# Tuning a nanobody against a Ruegeria DUF4377 protein

The target is a DUF4377 domain-containing protein from Ruegeria.

Target sequence: MAVICAFPVPSANAGNDDEKLVFEIAADRVPCVGVAPMQCLVINGEFFYDSIVGYRHFDGQTAKICVLRTKRPAPIPADLGAFLFTRVPCED

Starting nanobody (VHH), numbered sequentially like the target: QVQLQESGGGLVQAGGSLRLSCAASGRILRILSMGWFRQAPGKEREFVAAVRWSGGTTYNADSVKGRFTISRDNAKNTVSLQMNSLKPEDTAVYYCAANVDDRGPLGRKYYWGQGTQVTVSS

Folding the sequences together gives this model.
């Protein structure tokens, strides 16, 4: 009897949409409104309303860092976004 | 993906009142705040008021404090701005805005309405 192989594994533990990203961070924060009025980092040309674990921004200094974006576990605190951003090494 | 629809703008005499309304629709993951900005001709867009979606804390620009009241209806994804004691300097295009969770690379994103004209005549 021949065994048929190569069936795809259903519901593999493929991760929770984690994504490694490159953040190009502008030198200056800009006034913005997130949950409340705040000073936003500008990342890849867009306002960033969250924080990055393991990154400390120095005023007047651009940065290029790598970040792992992961899903924040439920229940999500009301004033926080759905994702966590954690600085990681750019090279593997 | 998220659309904001404003209503309630118009022409009013100084000392009068208007109520602006804005509803969010589309693919809304979660609203964190909604609010209003305005832009008069030749001026930069300025913050007017915002409401924190959780708990309902409000924030007002000093120029409108005591005259404008922002409120929300969480069930309808709607924010309103009650504008009392209107002055000619309140004349502007008023924009609804929302800070919303998003699936894009930066997560949260700010969405804007098309704007509604408010004109206060003396």

Every structure here is a computed model of target and binder, and every binding outcome is a prediction rather than a measurement.

## Step 1: L106Q + Y110P

L106Q + Y110P is expected to reduce affinity sharply relative to the starting design, our first reference. In the binder's CDR3 loop, L106 rests against target F23, I43, E46 and F48, while Y110 meets target V33 and Y49. The variant cannot be placed reliably on the target. Glutamine brings a polar amide to a mostly oily patch, and proline removes a ring while restricting the backbone, so either could be responsible.

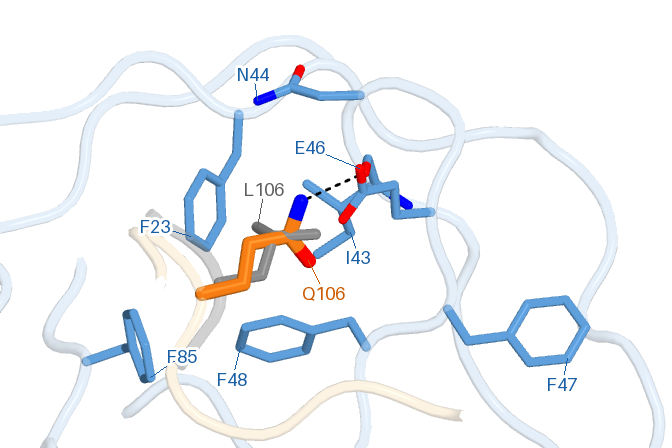
L106Q beside target F23, I43, E46 and F48, with the old side chain in gray, the new one in orange and target residues in blue. Each close-up shows one of several predicted models, with close polar atoms joined by dashes; a bond that most other predictions lack is treated as absent in the text.

## Step 2: D102Y + L106K

D102Y + L106K brings a large predicted loss. Binder D102 only grazes target F83, so it has little contact to give up. With no dependable model of the new complex, the cause is uncertain, but placing a charged lysine near target F23 and F48 looks costly.

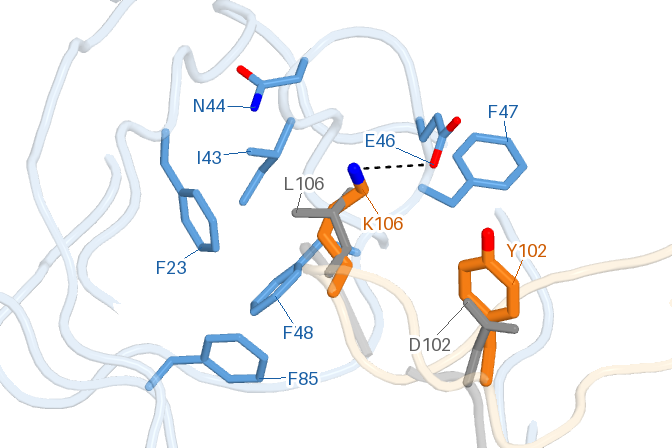
L106K + D102Y, with target F23, I43, E46 and F48.

## Step 3: L106I

On its own, L106I is predicted to be highly damaging. Isoleucine matches leucine in size and greasiness, yet the binder no longer finds a convincing position. Because isoleucine branches closer to the backbone, the result suggests that shape matters at the target's F23 and F48 patch, or that the loop accommodates such branching poorly.

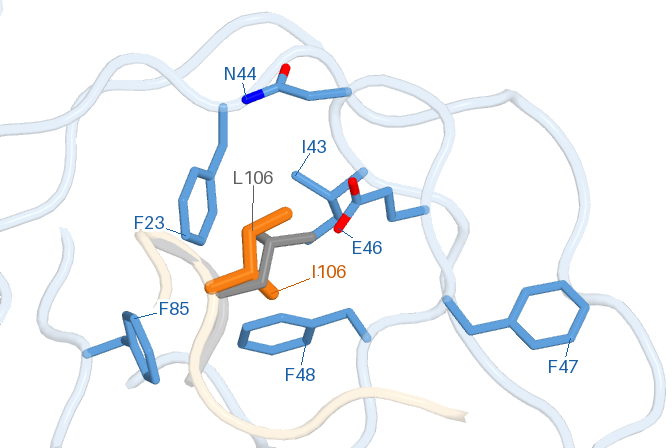
L106I amid target F23, I43, F48 and F85.

## Step 4: S33K + P105L

With S33K + P105L, the nanobody is expected to be a much weaker binder. In the reference, CDR1 residue S33 hydrogen-bonds to the target's G34 backbone and touches V35, while binder P105 leans on target L21. The new contacts cannot be read reliably. Lysine may be too long for serine's close approach, and losing proline may loosen CDR3.

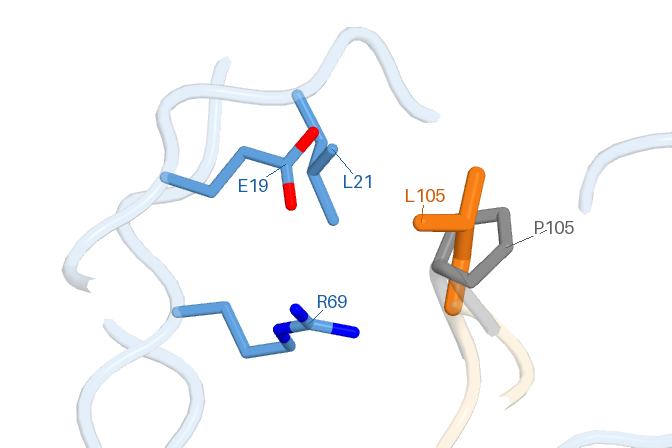
P105L near target E19, L21 and R69.

## Step 5: R52F + L106W

R52F + L106W is expected to reduce affinity severely. Binder R52, in CDR2, lies against target V35 and forms a salt bridge with D79, a pairing that phenylalanine cannot make. Tryptophan may also overfill the space that leucine occupies. Neither idea can be checked, since the modeled arrangement is too uncertain.

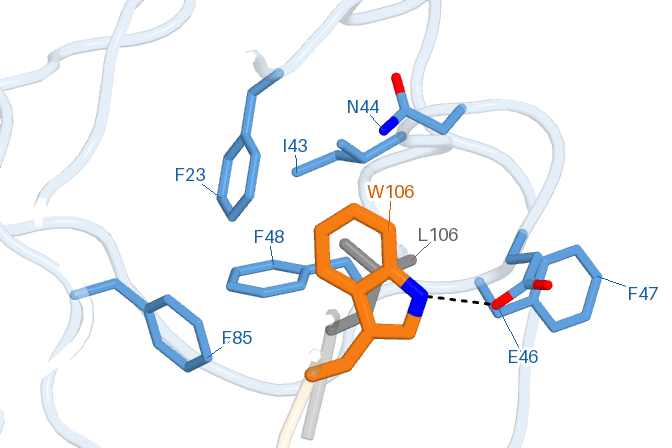
L106W with target F23, I43, E46 and F48.

## Step 6: Y59F + D101Q

For Y59F + D101Q, the result is a predicted loss. In CDR2, F59 keeps tyrosine's contacts with target A36 and P37. In CDR3, Q101 gives up aspartate's hydrogen bond to the target's A82 backbone, and binder R103 loses its backbone bond to target R69. Contacts gained around target C32 to G34 apparently do not compensate. This points toward D101Q, although the pair does not isolate it.

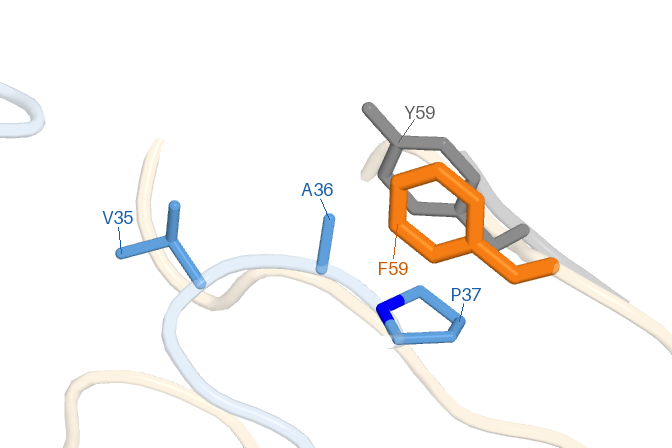
Y59F next to target V35, A36 and P37.

## Step 7: L106V + R108K

L106V + R108K is predicted to be very damaging, so the starting design remains the reference. Binder R108, in CDR3, hydrogen-bonds to the backbones of target Y49 and D79 and pairs with the charge of D50. Lysine keeps the charge but offers less hydrogen bonding. No trustworthy complex emerges, though valine alone might explain the loss, as it shares isoleucine's early branch and is shorter.

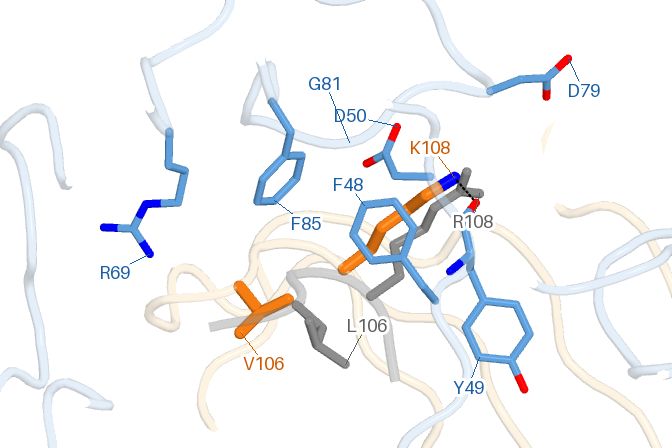
R108K + L106V, with target F48, Y49, D50 and D79.

## Step 8: G55T + R108F

G55T + R108F is expected to enhance affinity, and the pair joins the reference. Binder position 55, in CDR2, makes no lasting target contact before or after. F108 trades arginine's salt bridge and hydrogen bonds for packing against target F48 and Y49. Among other shifts, binder L32 reaches target Y49, while binder D101 loses its bond to target A82.

An aromatic ring beside aromatic neighbors plausibly outweighs polar bonds that must compete with water. That makes F108 the likelier contributor, but an indirect effect of T55 remains possible.

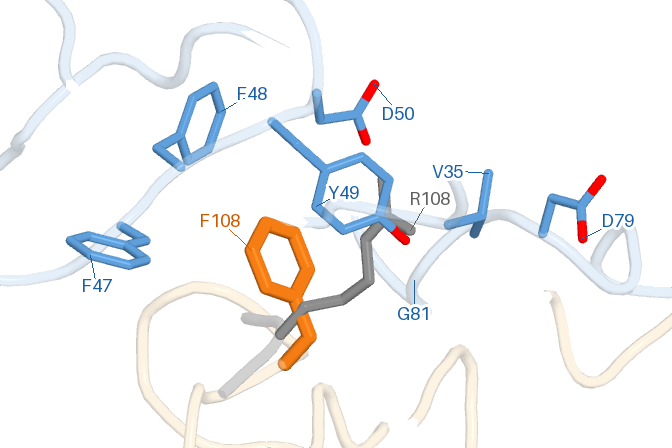
R108F alongside target F48, Y49, D50 and G81.

## Step 9: R30Y + R103F

The R30Y + R103F variant is expected to be a weaker binder than the new reference. Binder R30, in CDR1, hydrogen-bonds to the target backbone at P77, A78 and L80, whereas tyrosine retains only the L80 bond. In CDR3, F103 lacks arginine's contact with target A82. Arginine's flexible, donor-rich side chain may suit the target loop better at position 30, though either substitution could contribute.

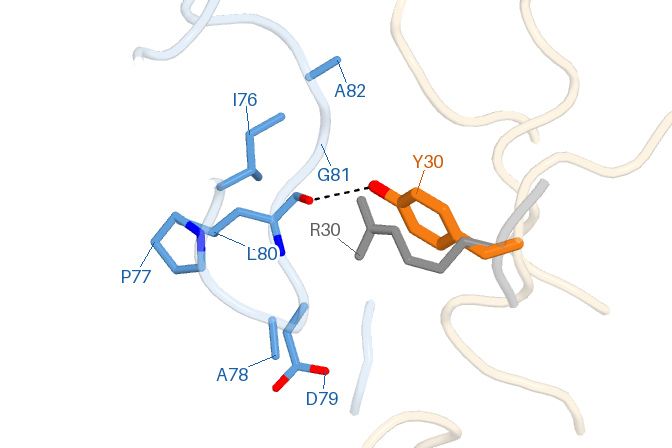
R30Y beside target P77, A78 and L80.

## Step 10: P105L + L106K

Combining P105L + L106K gives a large predicted loss. Binder residue 105 keeps its hydrogen bond to target R69, which runs through the binder's backbone. K106, however, abandons leucine's packing against target F23 and F48 and merely brushes R69 and F83. Binder R103 also parts from target A82. The vacated hydrophobic patch is the most likely cause.

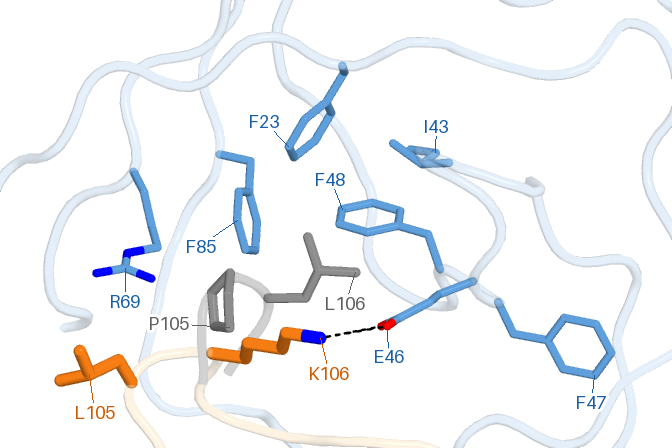
L106K + P105L, with target F23, F48 and R69.

## Step 11: S33M + R52S

S33M + R52S is expected to reduce affinity greatly. Binder M33 spreads over target V33, G34 and V35 but lacks serine's hydrogen bond to G34. Binder S52 hardly reaches target V35 or D79, and the salt bridge disappears. Extra packing seems a poor exchange for these polar links, although their separate costs are unknown.

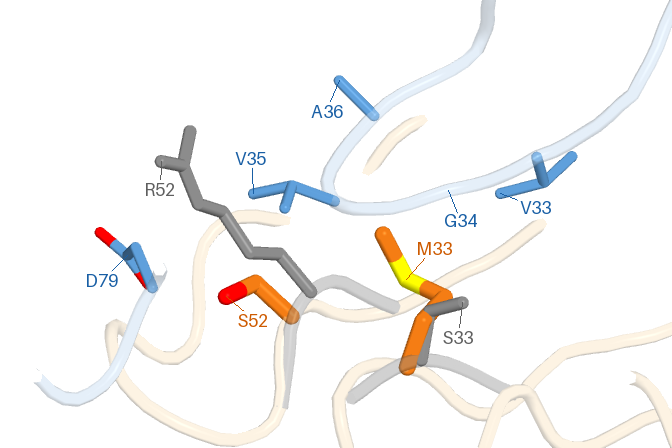
S33M + R52S near target V33, G34, V35 and D79.

## Step 12: R103Y

The single substitution R103Y is predicted to be advantageous and is carried into the reference. The contacts do not explain why: arginine touches target A82, tyrosine has no persistent partner, and binder R30 loses its bond to target P77. Still, an aromatic ring is evidently acceptable here, which casts more suspicion on R30Y in step 9 without clearing phenylalanine.

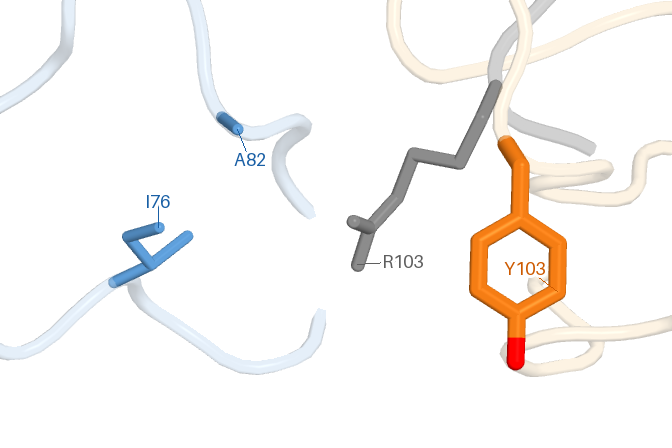
R103Y with target I76 and A82.

## Step 13: L106Y

L106Y produces a steep predicted loss. In the current reference, leucine sits against target F48 and F85. Tyrosine instead touches target F23 and hydrogen-bonds to N44, while binder K109 gains a salt bridge with target E46. The longer, flatter side chain probably cannot settle where leucine does, and the new polar contacts do not appear to repay the lost fit.

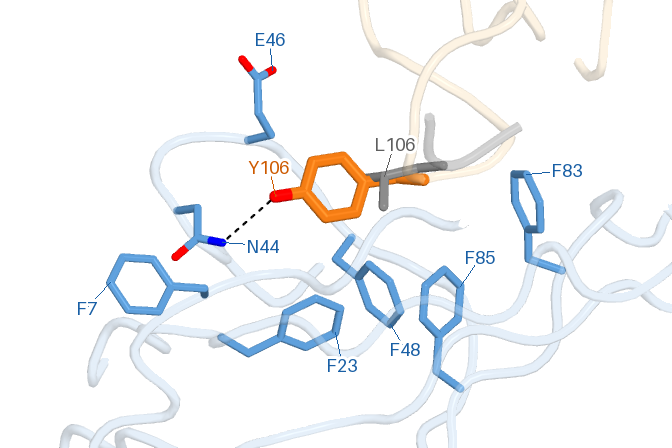
L106Y among target F23, N44, F48 and F85.

## Step 14: V51Y + R52D

V51Y + R52D is predicted to be strongly damaging. Binder V51 only skims target V35, while its CDR2 neighbor R52 supplies the salt bridge to target D79. Aspartate would turn that attraction into repulsion, and a bulky tyrosine could disturb the loop. Both are inferences, because the variant has no credible placement on the target.

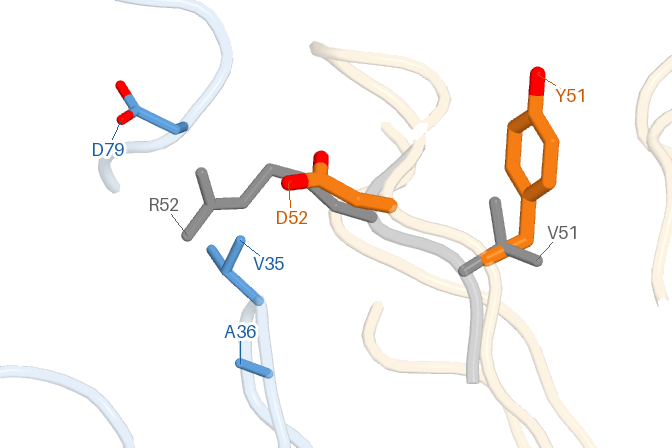
R52D + V51Y, with target V35, A36 and D79.

## Step 15: N99L + Y110M

N99L + Y110M yields a predicted gain, and both CDR3 substitutions enter the reference. Beforehand, binder N99 hydrogen-bonds to the target's G34 backbone and touches Y49; leucine instead nestles against target G34, V35 and Y49. Binder Y110 bonds to the target's V33 backbone and contacts target V33 and F47, whereas methionine lies against Y49.

The binder also shifts on the target, bringing its Y103 onto target K71 and A82 and restoring the bond from its D101 to A82. Nonpolar packing around target Y49 may drive the gain, but the two substitutions and the movement cannot be separated.

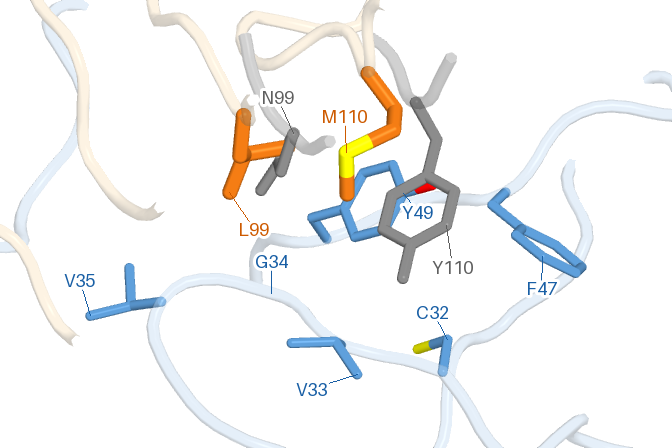
N99L + Y110M beside target V33, G34, V35 and Y49.

## Step 16: L32W + R52Y

After L32W + R52Y, the design is expected to be a far weaker binder, and the reference stands. In CDR1, W32 keeps leucine's contact with target V35 but loses D79. Binder Y52 also retains target V35, swapping the D79 salt bridge for a hydrogen bond to the A78 backbone. Elsewhere, binder Y59 leaves target P37 and binder Y103 leaves target K71 and A82. The missing charge, the added bulk or both may unsettle the interface.

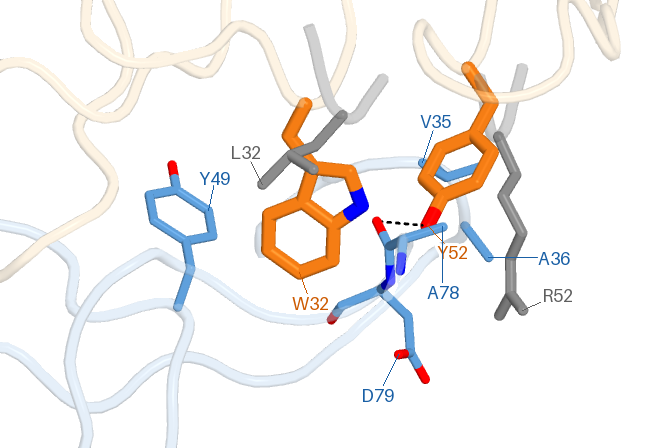
R52Y + L32W, with target V35, A78 and D79.

## What the predictions favor

The best design overall comes from step 15 and carries G55T + N99L + R103Y + R108F + Y110M. It is expected to be a much stronger binder than the start, and its interface is modeled with confidence.

Final sequence: QVQLQESGGGLVQAGGSLRLSCAASGRILRILSMGWFRQAPGKEREFVAAVRWSTGTTYNADSVKGRFTISRDNAKNTVSLQMNSLKPEDTAVYYCAALVDDYGPLGFKMYWGQGTQVTVSS

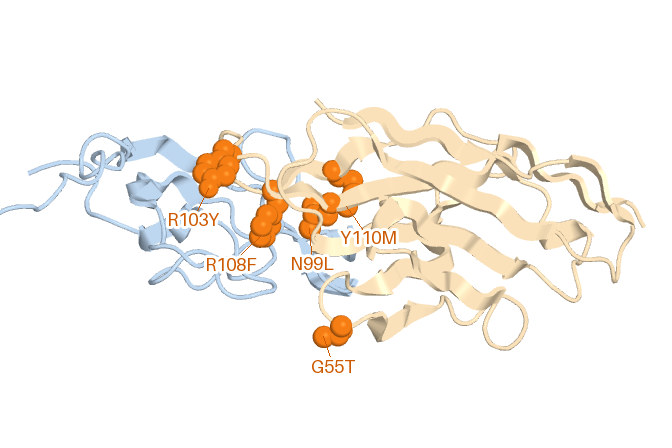
The final complex, with the target in pale blue, the binder in pale orange and side chains that differ from the start as orange spheres.

The predictions favor a hydrophobic CDR3 with carefully matched shapes. Leucine is preferred at binder position 106, against target F23 and F48: isoleucine and tyrosine each bring a large predicted loss alone, as does every pair that replaces it. Around target Y49, the favored binder set is aromatic F108 with nonpolar L99 and M110, although each arrives with a second substitution. Tyrosine is preferred to arginine at binder position 103, where it ends up against target K71, A82 and F83.

Around this core, the models favor keeping the binder's polar links: R30 to the target's L80 backbone, small S33 to the G34 backbone, positive R52 to D79, and D101 to the A82 backbone. The evidence for these comes from paired substitutions, so it is less direct. Aromatic binder residues complete the surface, with Y59 on target A36 and P37, and the untested framework residues F37 and F47 on target V33.

The predictions argue against changing leucine's shape or polarity at binder position 106, removing the positive charge at 52, or putting long side chains at 33. They also caution against judging a substitution by its polar bonds alone, since around this target's aromatic residues, well-fitted nonpolar packing appears to matter more.